# A minibinder on the strands of a DUF4440 protein

The target was a DUF4440 domain-containing protein from Flavobacteriaceae: MRTTNSIYSILILSVLLVFSCKNESNQLTENPVWEKFKNGIENEDLTYLLNNSLDSIYCTDCILDVDNELHSKQLIFEKHRKNLYSSELLKGKTYSTHETDSIIRISYSFEKLSGNEASSIIYMFNRIENKYLFTGMITTP

The starting design was a 70-residue minibinder: GLSEEDIAAIEADRQIAHDALDIYFDLYDRATDGDDVSEEEVLEAERVYKEKLKIYRRRKKEREEAAAAQ

A model of the two together, with the target as the first chain:
Amino acid sequence: MRTTNSIYSILILSVLLVFSCKNESNQLTENPVWEKFKNGIENEDLTYLLNNSLDSIYCTDCILDVDNELHSKQLIFEKHRKNLYSSELLKGKTYSTHETDSIIRISYSFEKLSGNEASSIIYMFNRIENKYLFTGMITTP
Amino acid sequence: GLSEEDIAAIEADRQIAHDALDIYFDLYDRATDGDDVSEEEVLEAERVYKEKLKIYRRRKKEREEAAAAQ
């Protein structure tokens, strides 16, 4: 999967979709999928996290000094959870939600007090067989 | 520190990368939702985003280093 099927993580889920009804919204209210996943991280509920995530997780900043952006969910949740999610950074922060029939993305935006650069942390979920699975996280300017 | 010119140039590169990410996400969403968007189109948009992000990070670092040397 990691080396021989790199496009696999991008499009395998879309090939498996039997039907899709487009219903896109951006909302600032709490998203139940994210809130449950966030609680799973905060409570160190590894069973929940593993059952609700893809086997390979896209994360550019979860492991330092590694060129590969795809990592096993076990490695991420067992050893690099704090790089994925920091309650100190995100507690009390509002987020926006991008939601389609098959996609949820949760975006936290940060502005520097003394800088002109904004940054975002985006958590991503795909719906597969009526269940949302965590697919990864990116940090972007 | 950074001049107003440096700040504006860094911001322009950031916006280009952000616009590329928006295109990539739009194509990813459409492909995932079953629209007529090919795997190749999604991968190309991802490549473009990563290219623009790399340019942004490189040029920002160059400007910051030049400013720190003064």

The site lay mostly on the target's strands, where I103, I122 and I138 formed a hydrophobic surface bordered by polar residues such as H98, S102 and R105. Helix 1 of the binder covered this surface, while helix 2 met target Y58, E69, T140 and P141.

All structures and effects on binding described here were predicted by computation, not measured. Each mutant was made from the template, meaning the best design up to that point, and compared with it.

## Helix 1 along the strands

The first mutant changed T to L at position 32, where the binder's threonine rested against target I103. Predicted binding was reduced. The leucine lay against target S102 instead, the binder shifted, and binder D33 lost its hydrogen bonds to target T100 and the S102 backbone, although binder K60 reached target E117. Leucine may have been too bulky for this spot.

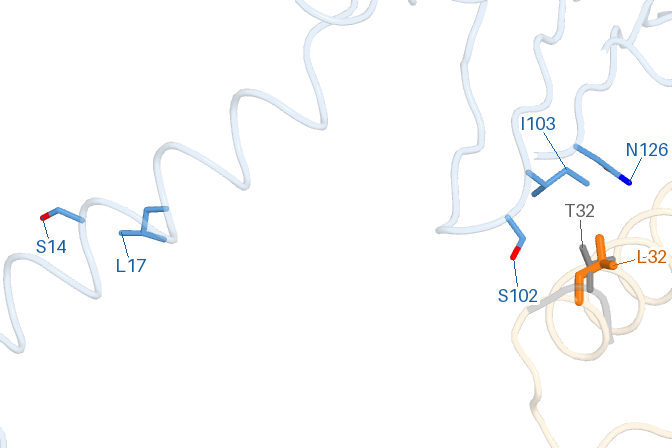
T to L at position 32, with the old side chain in gray, the new one in orange, and target residues including S102, I103 and N126 in blue. These views use one predicted model apiece and draw its polar contacts as dashes; only those that persist from model to model count as bonds in the text.

Next door, D to L at position 33 replaced the aspartate that hydrogen-bonded to the target loop at T100 and S102. This mutant came out far behind in the prediction. In an altered pose, the leucine touched target C21, and binder F25 lost contact with target I138. A hydrophobic side chain probably suited this polar loop poorly.

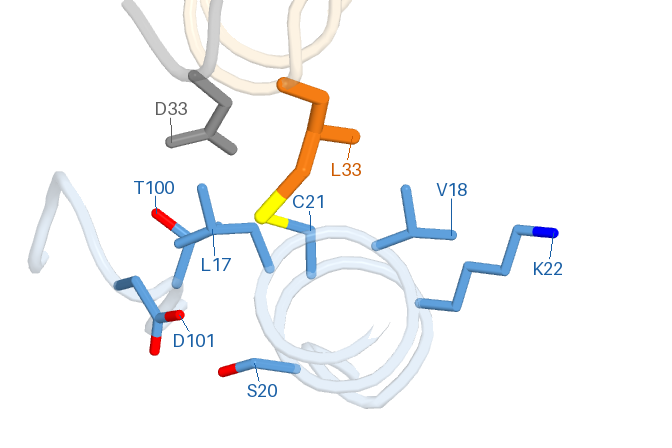
D to L at position 33, with target C21, T100 and D101 among the residues shown.

The change of L to Y at position 21 concerned a binder leucine nestled against target I138 and T140. It was predicted to weaken binding greatly, and the binder could no longer be placed reliably. One plausible reading is that the ring needed more room than the strand allowed.

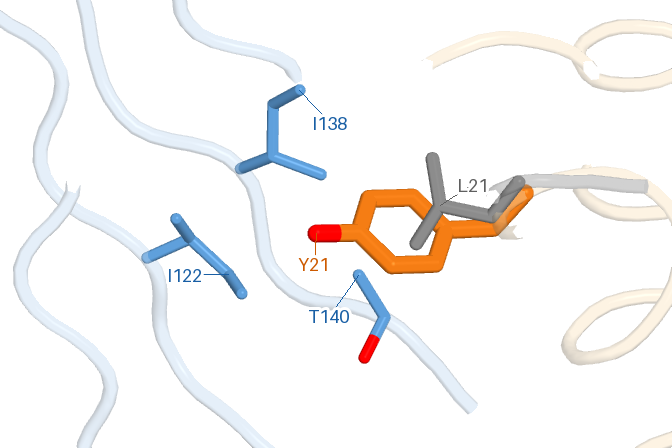
L to Y at position 21, near target I122, I138 and T140.

## The surface around target Y58 and I138

On helix 2, E to L at position 46 replaced a glutamate that only grazed target Y58. Predicted binding was improved, and this mutant became the template. The leucine settled against Y58, and as the binder moved, its Y49 gained contact with target I138. A nonpolar side chain likely matched the aromatic ring of Y58 better than a carboxylate did. The gain came even though binder D33 lost its hydrogen bonds to the target loop, so those bonds alone may not explain the earlier setbacks.

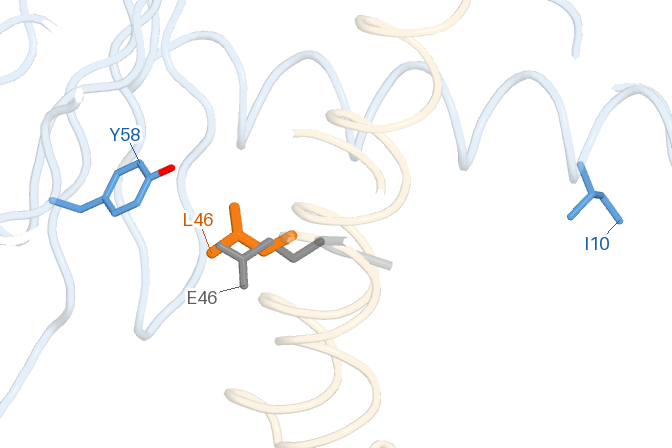
E to L at position 46, with target I10 and Y58.

One turn along, Y to F at position 49 altered a tyrosine that leaned on target I138 and hydrogen-bonded to target T140. The mutant came out behind in the prediction. Phenylalanine kept the I138 contact but lacked the hydroxyl, apparently giving up the hydrogen bond with nothing in return.

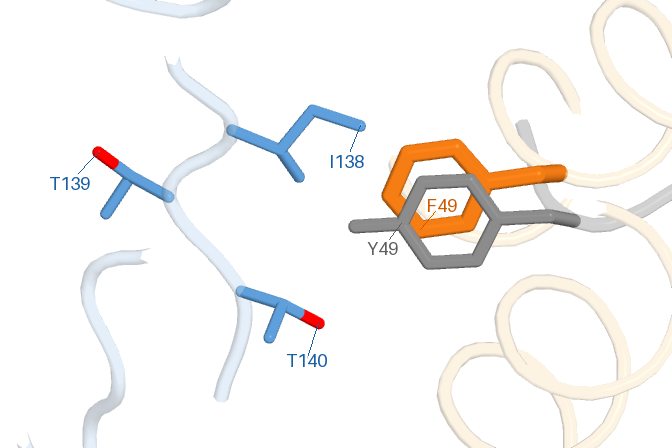
Y to F at position 49, beside target I138, T139 and T140.

The same tyrosine, with its contacts to target I138 and T140, was replaced again by Y to W at position 49. This change was predicted to strengthen binding and was carried forward. The pose adjusted, and tryptophan touched both T60 and I138 on the target. It too lacked the bond to T140, so its broader ring presumably compensated by covering more surface.

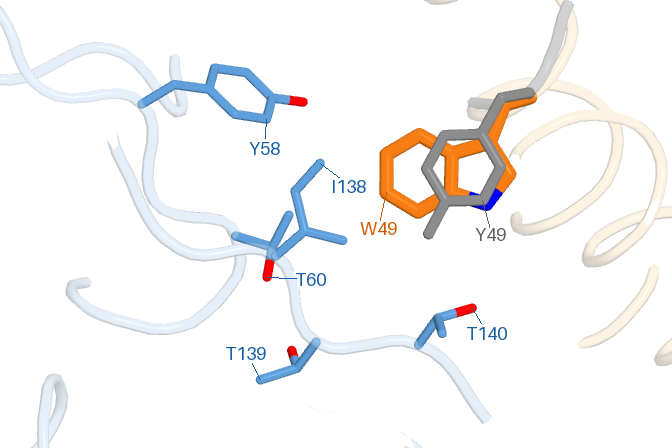
Y to W at position 49, with target Y58, T60 and I138 to T140.

Back on helix 1, L to F at position 21 again replaced the leucine lying against target I138 and T140. Predicted binding was sharply reduced, and no dependable pose emerged. Since phenylalanine fared like tyrosine, the difficulty was probably the size or shape of the ring rather than the hydroxyl.

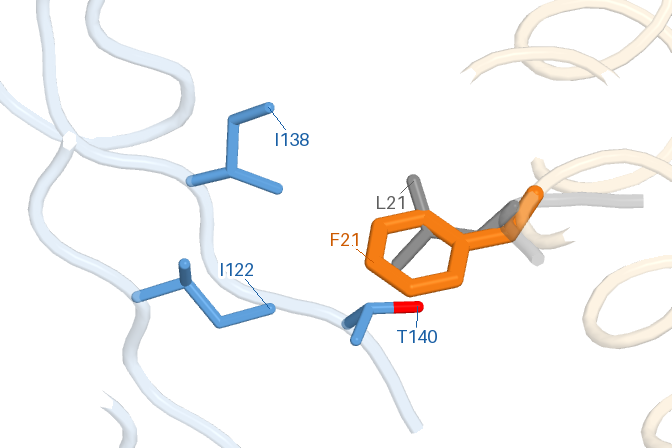
L to F at position 21, near target I122, I138 and T140.

## The helix ends and the patch around target I103

The next mutant combined I to K at position 7 with G to R at position 34. Neither original residue had a consistent contact with the target. The pair came out ahead in the prediction and entered the template. Binder K7 just brushed target N116, and R34 found no regular partner. In the shifted pose, binder D33 recovered its hydrogen bonds to target T100 and S102, while binder W49 left target T60. The benefit may have been indirect, and it could not be assigned to either change alone.

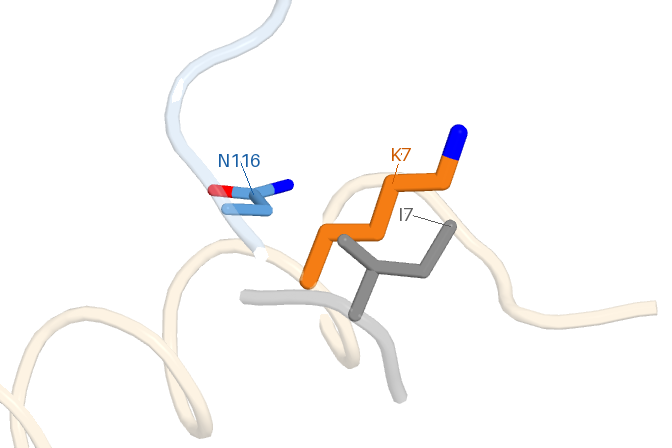
I to K at position 7, with target N116.

With T to V at position 32, the threonine against target I103 gave way to a nonpolar residue of similar shape. Predicted binding was essentially unchanged, so the template kept threonine. Valine held the I103 contact, and binder W49 again touched target T60. Set beside the leucine mutant, this suggested that compact size mattered more here than the hydroxyl.

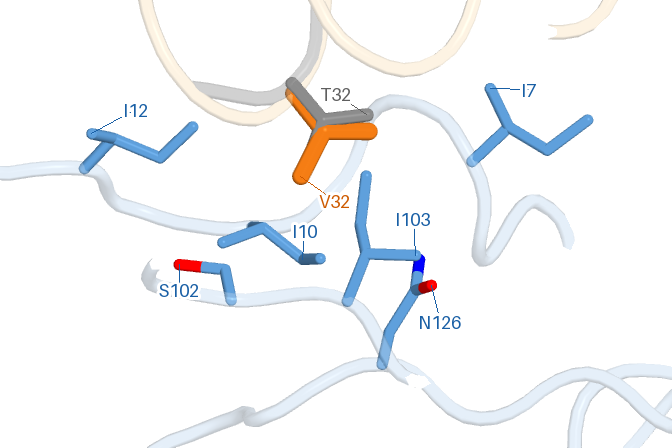
T to V at position 32, with the old binder overlaid on the new pose near target S102, I103 and N126.

On helix 2, L to K at position 43 replaced a leucine with no lasting target contact. The mutant came out level in the prediction and was not kept. Lysine also stayed clear of the target, which probably explains why its charge mattered little.

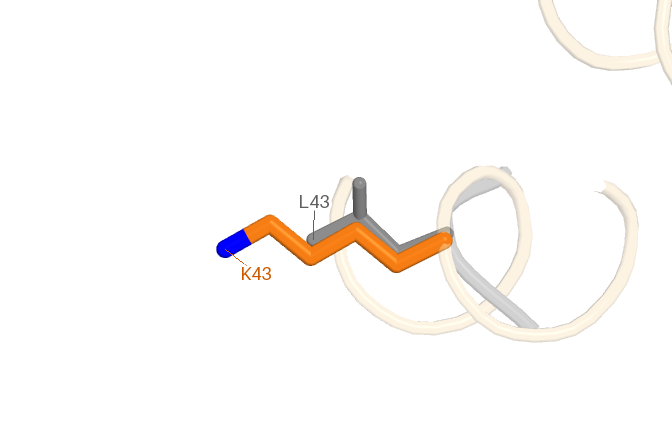
L to K at position 43, with no target residue near enough to show.

The change of D to L at position 29 removed an aspartate that hydrogen-bonded to H98, touched I103 and formed a salt bridge with R105, all on the target. It was predicted to weaken binding severely, leaving the binder's placement uncertain. Leucine could supply neither the charge nor the hydrogen bonding, and these likely anchored this part of helix 1.

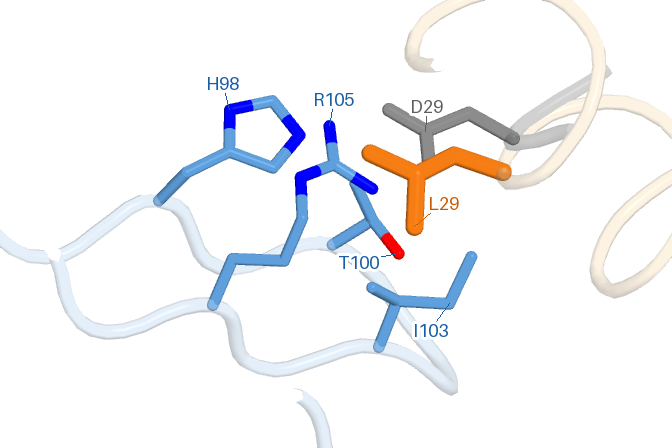
D to L at position 29, with the mutant overlaid on the earlier pose beside target H98, T100, I103 and R105.

## The rim of the interface and the connecting loop

D to E at position 22 lengthened an acidic binder residue that had no regular partner on the target. Predicted binding stayed about the same, and the template stood. The pose moved, but the extra reach brought glutamate no stable contact.

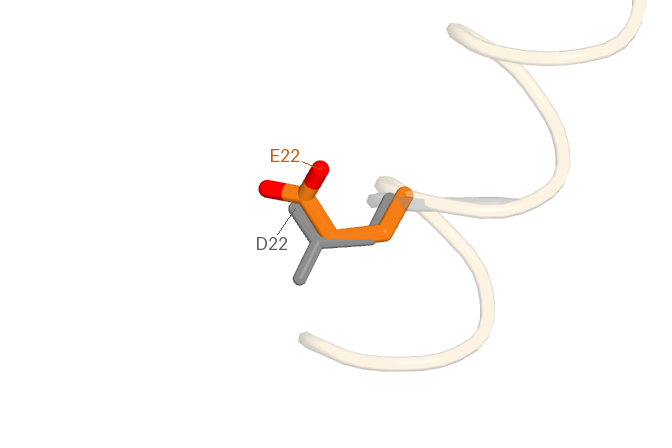
D to E at position 22, with no target residue in drawing range.

A to V at position 17 enlarged an alanine that did not consistently reach the target. The prediction put this mutant level with the template, and it was set aside. Valine met target P141 and binder W49 met target T60, yet these added contacts brought no evident benefit.

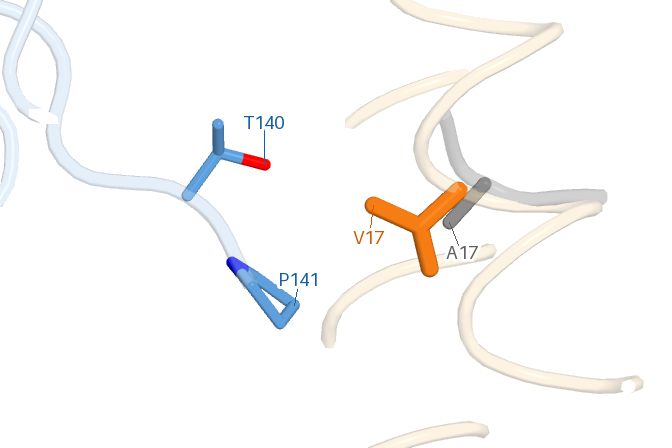
A to V at position 17, next to target T140 and P141.

Another mutant paired D to G at position 35, in the binder's loop, with R to G at position 47, in helix 2. Neither old residue engaged the target steadily. Predicted binding was little altered, and neither change was retained. The glycines made no regular contacts either, although binder W49 touched target T60.

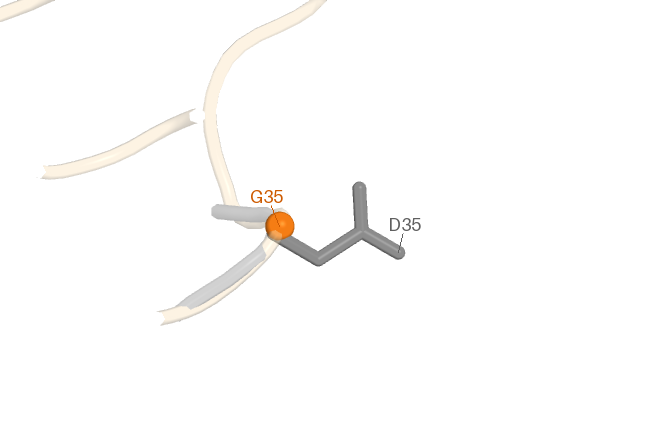
D to G at position 35, with no target residue close enough to appear.

L to K at position 27 put a charge in place of a helix 1 leucine that lacked a persistent target contact. This mutant came out neither ahead nor behind in the prediction, and leucine stayed. The lysine found no partner, consistent with a position outside the binding face.

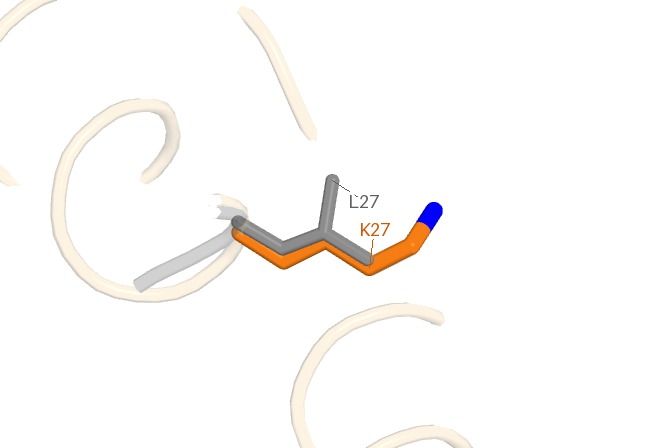
L to K at position 27, without any target residue near enough to draw.

T to V at position 32 was then combined with D to G at position 35. The threonine touched target I103, while the aspartate had no steady partner. Predicted binding was effectively unchanged, as was the template. Valine preserved the I103 contact and glycine remained unengaged. Binder D33 lost its hydrogen bond to the side chain of target S102 at no apparent cost.

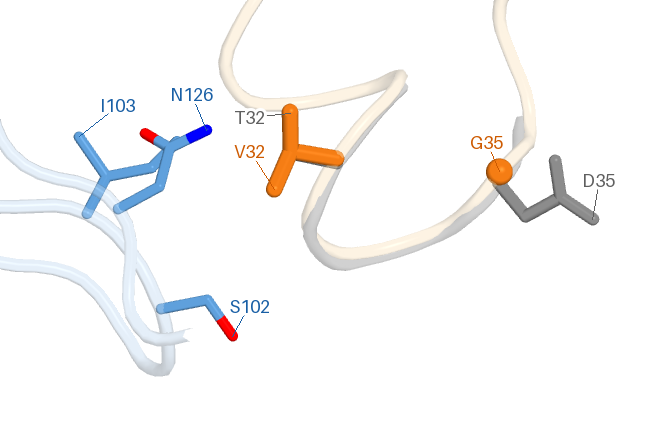
T to V at position 32 and D to G at position 35, with target S102, I103 and N126.

A to G at position 9 trimmed a helix 1 alanine that made no sustained target contact. The change was predicted to leave binding much as it was, and it was not adopted. Glycine likewise stayed off the target, and the return of binder W49 to target T60 again made no clear difference.

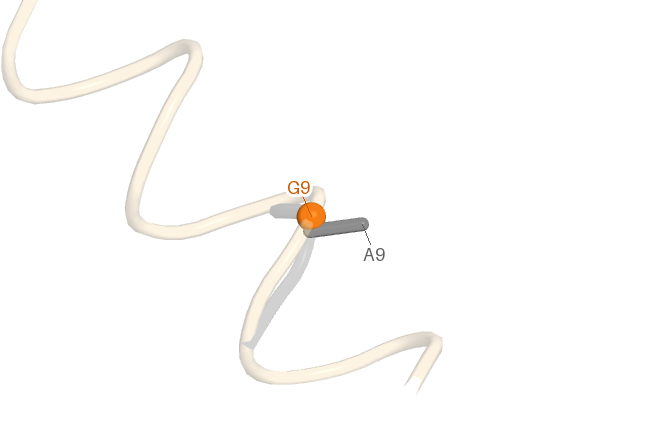
A to G at position 9, with no target residue close enough to show.

## What the target wants from a binder

The best design overall was the last template: GLSEEDKAAIEADRQIAHDALDIYFDLYDRATDRDDVSEEEVLEALRVWKEKLKIYRRRKKEREEAAAAQ

It carried I to K at position 7, G to R at position 34, E to L at position 46 and Y to W at position 49. Its predicted binding was greatly improved over the start, and its interface was modelled with confidence.

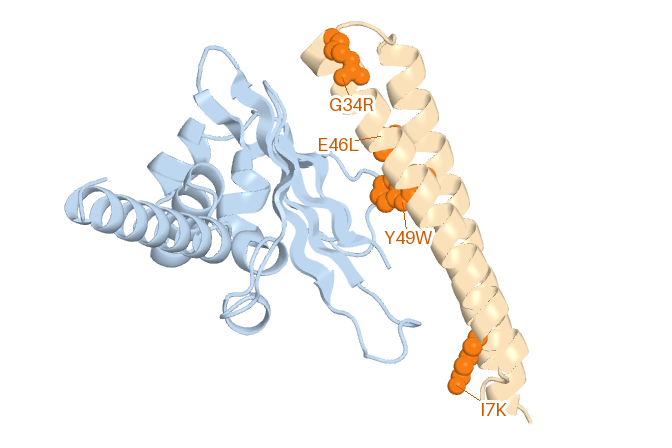
The whole final complex, with the target in pale blue, the binder in pale orange, and side chains that differ from the start as orange spheres.

On helix 1, the predictions favored closely fitted side chains: leucine at position 21 against target I138 and T140, and a compact threonine or valine at position 32 against target I103. They also favored aspartate over leucine at position 29, facing target H98 and R105, and at position 33, facing target T100 and S102. On helix 2, they favored more hydrophobic surface, with leucine at position 46 on target Y58 and tryptophan at position 49 on target I138. Binder K7 and R34 were favored as a pair. Binder R14, F25, Y28, K50, L53 and Y56 completed the interface but were never varied.

The changes to avoid, by these predictions, were phenylalanine or tyrosine at position 21, leucine at positions 29, 32 or 33, and phenylalanine at position 49. Most changes away from the binding face left predicted binding where it was.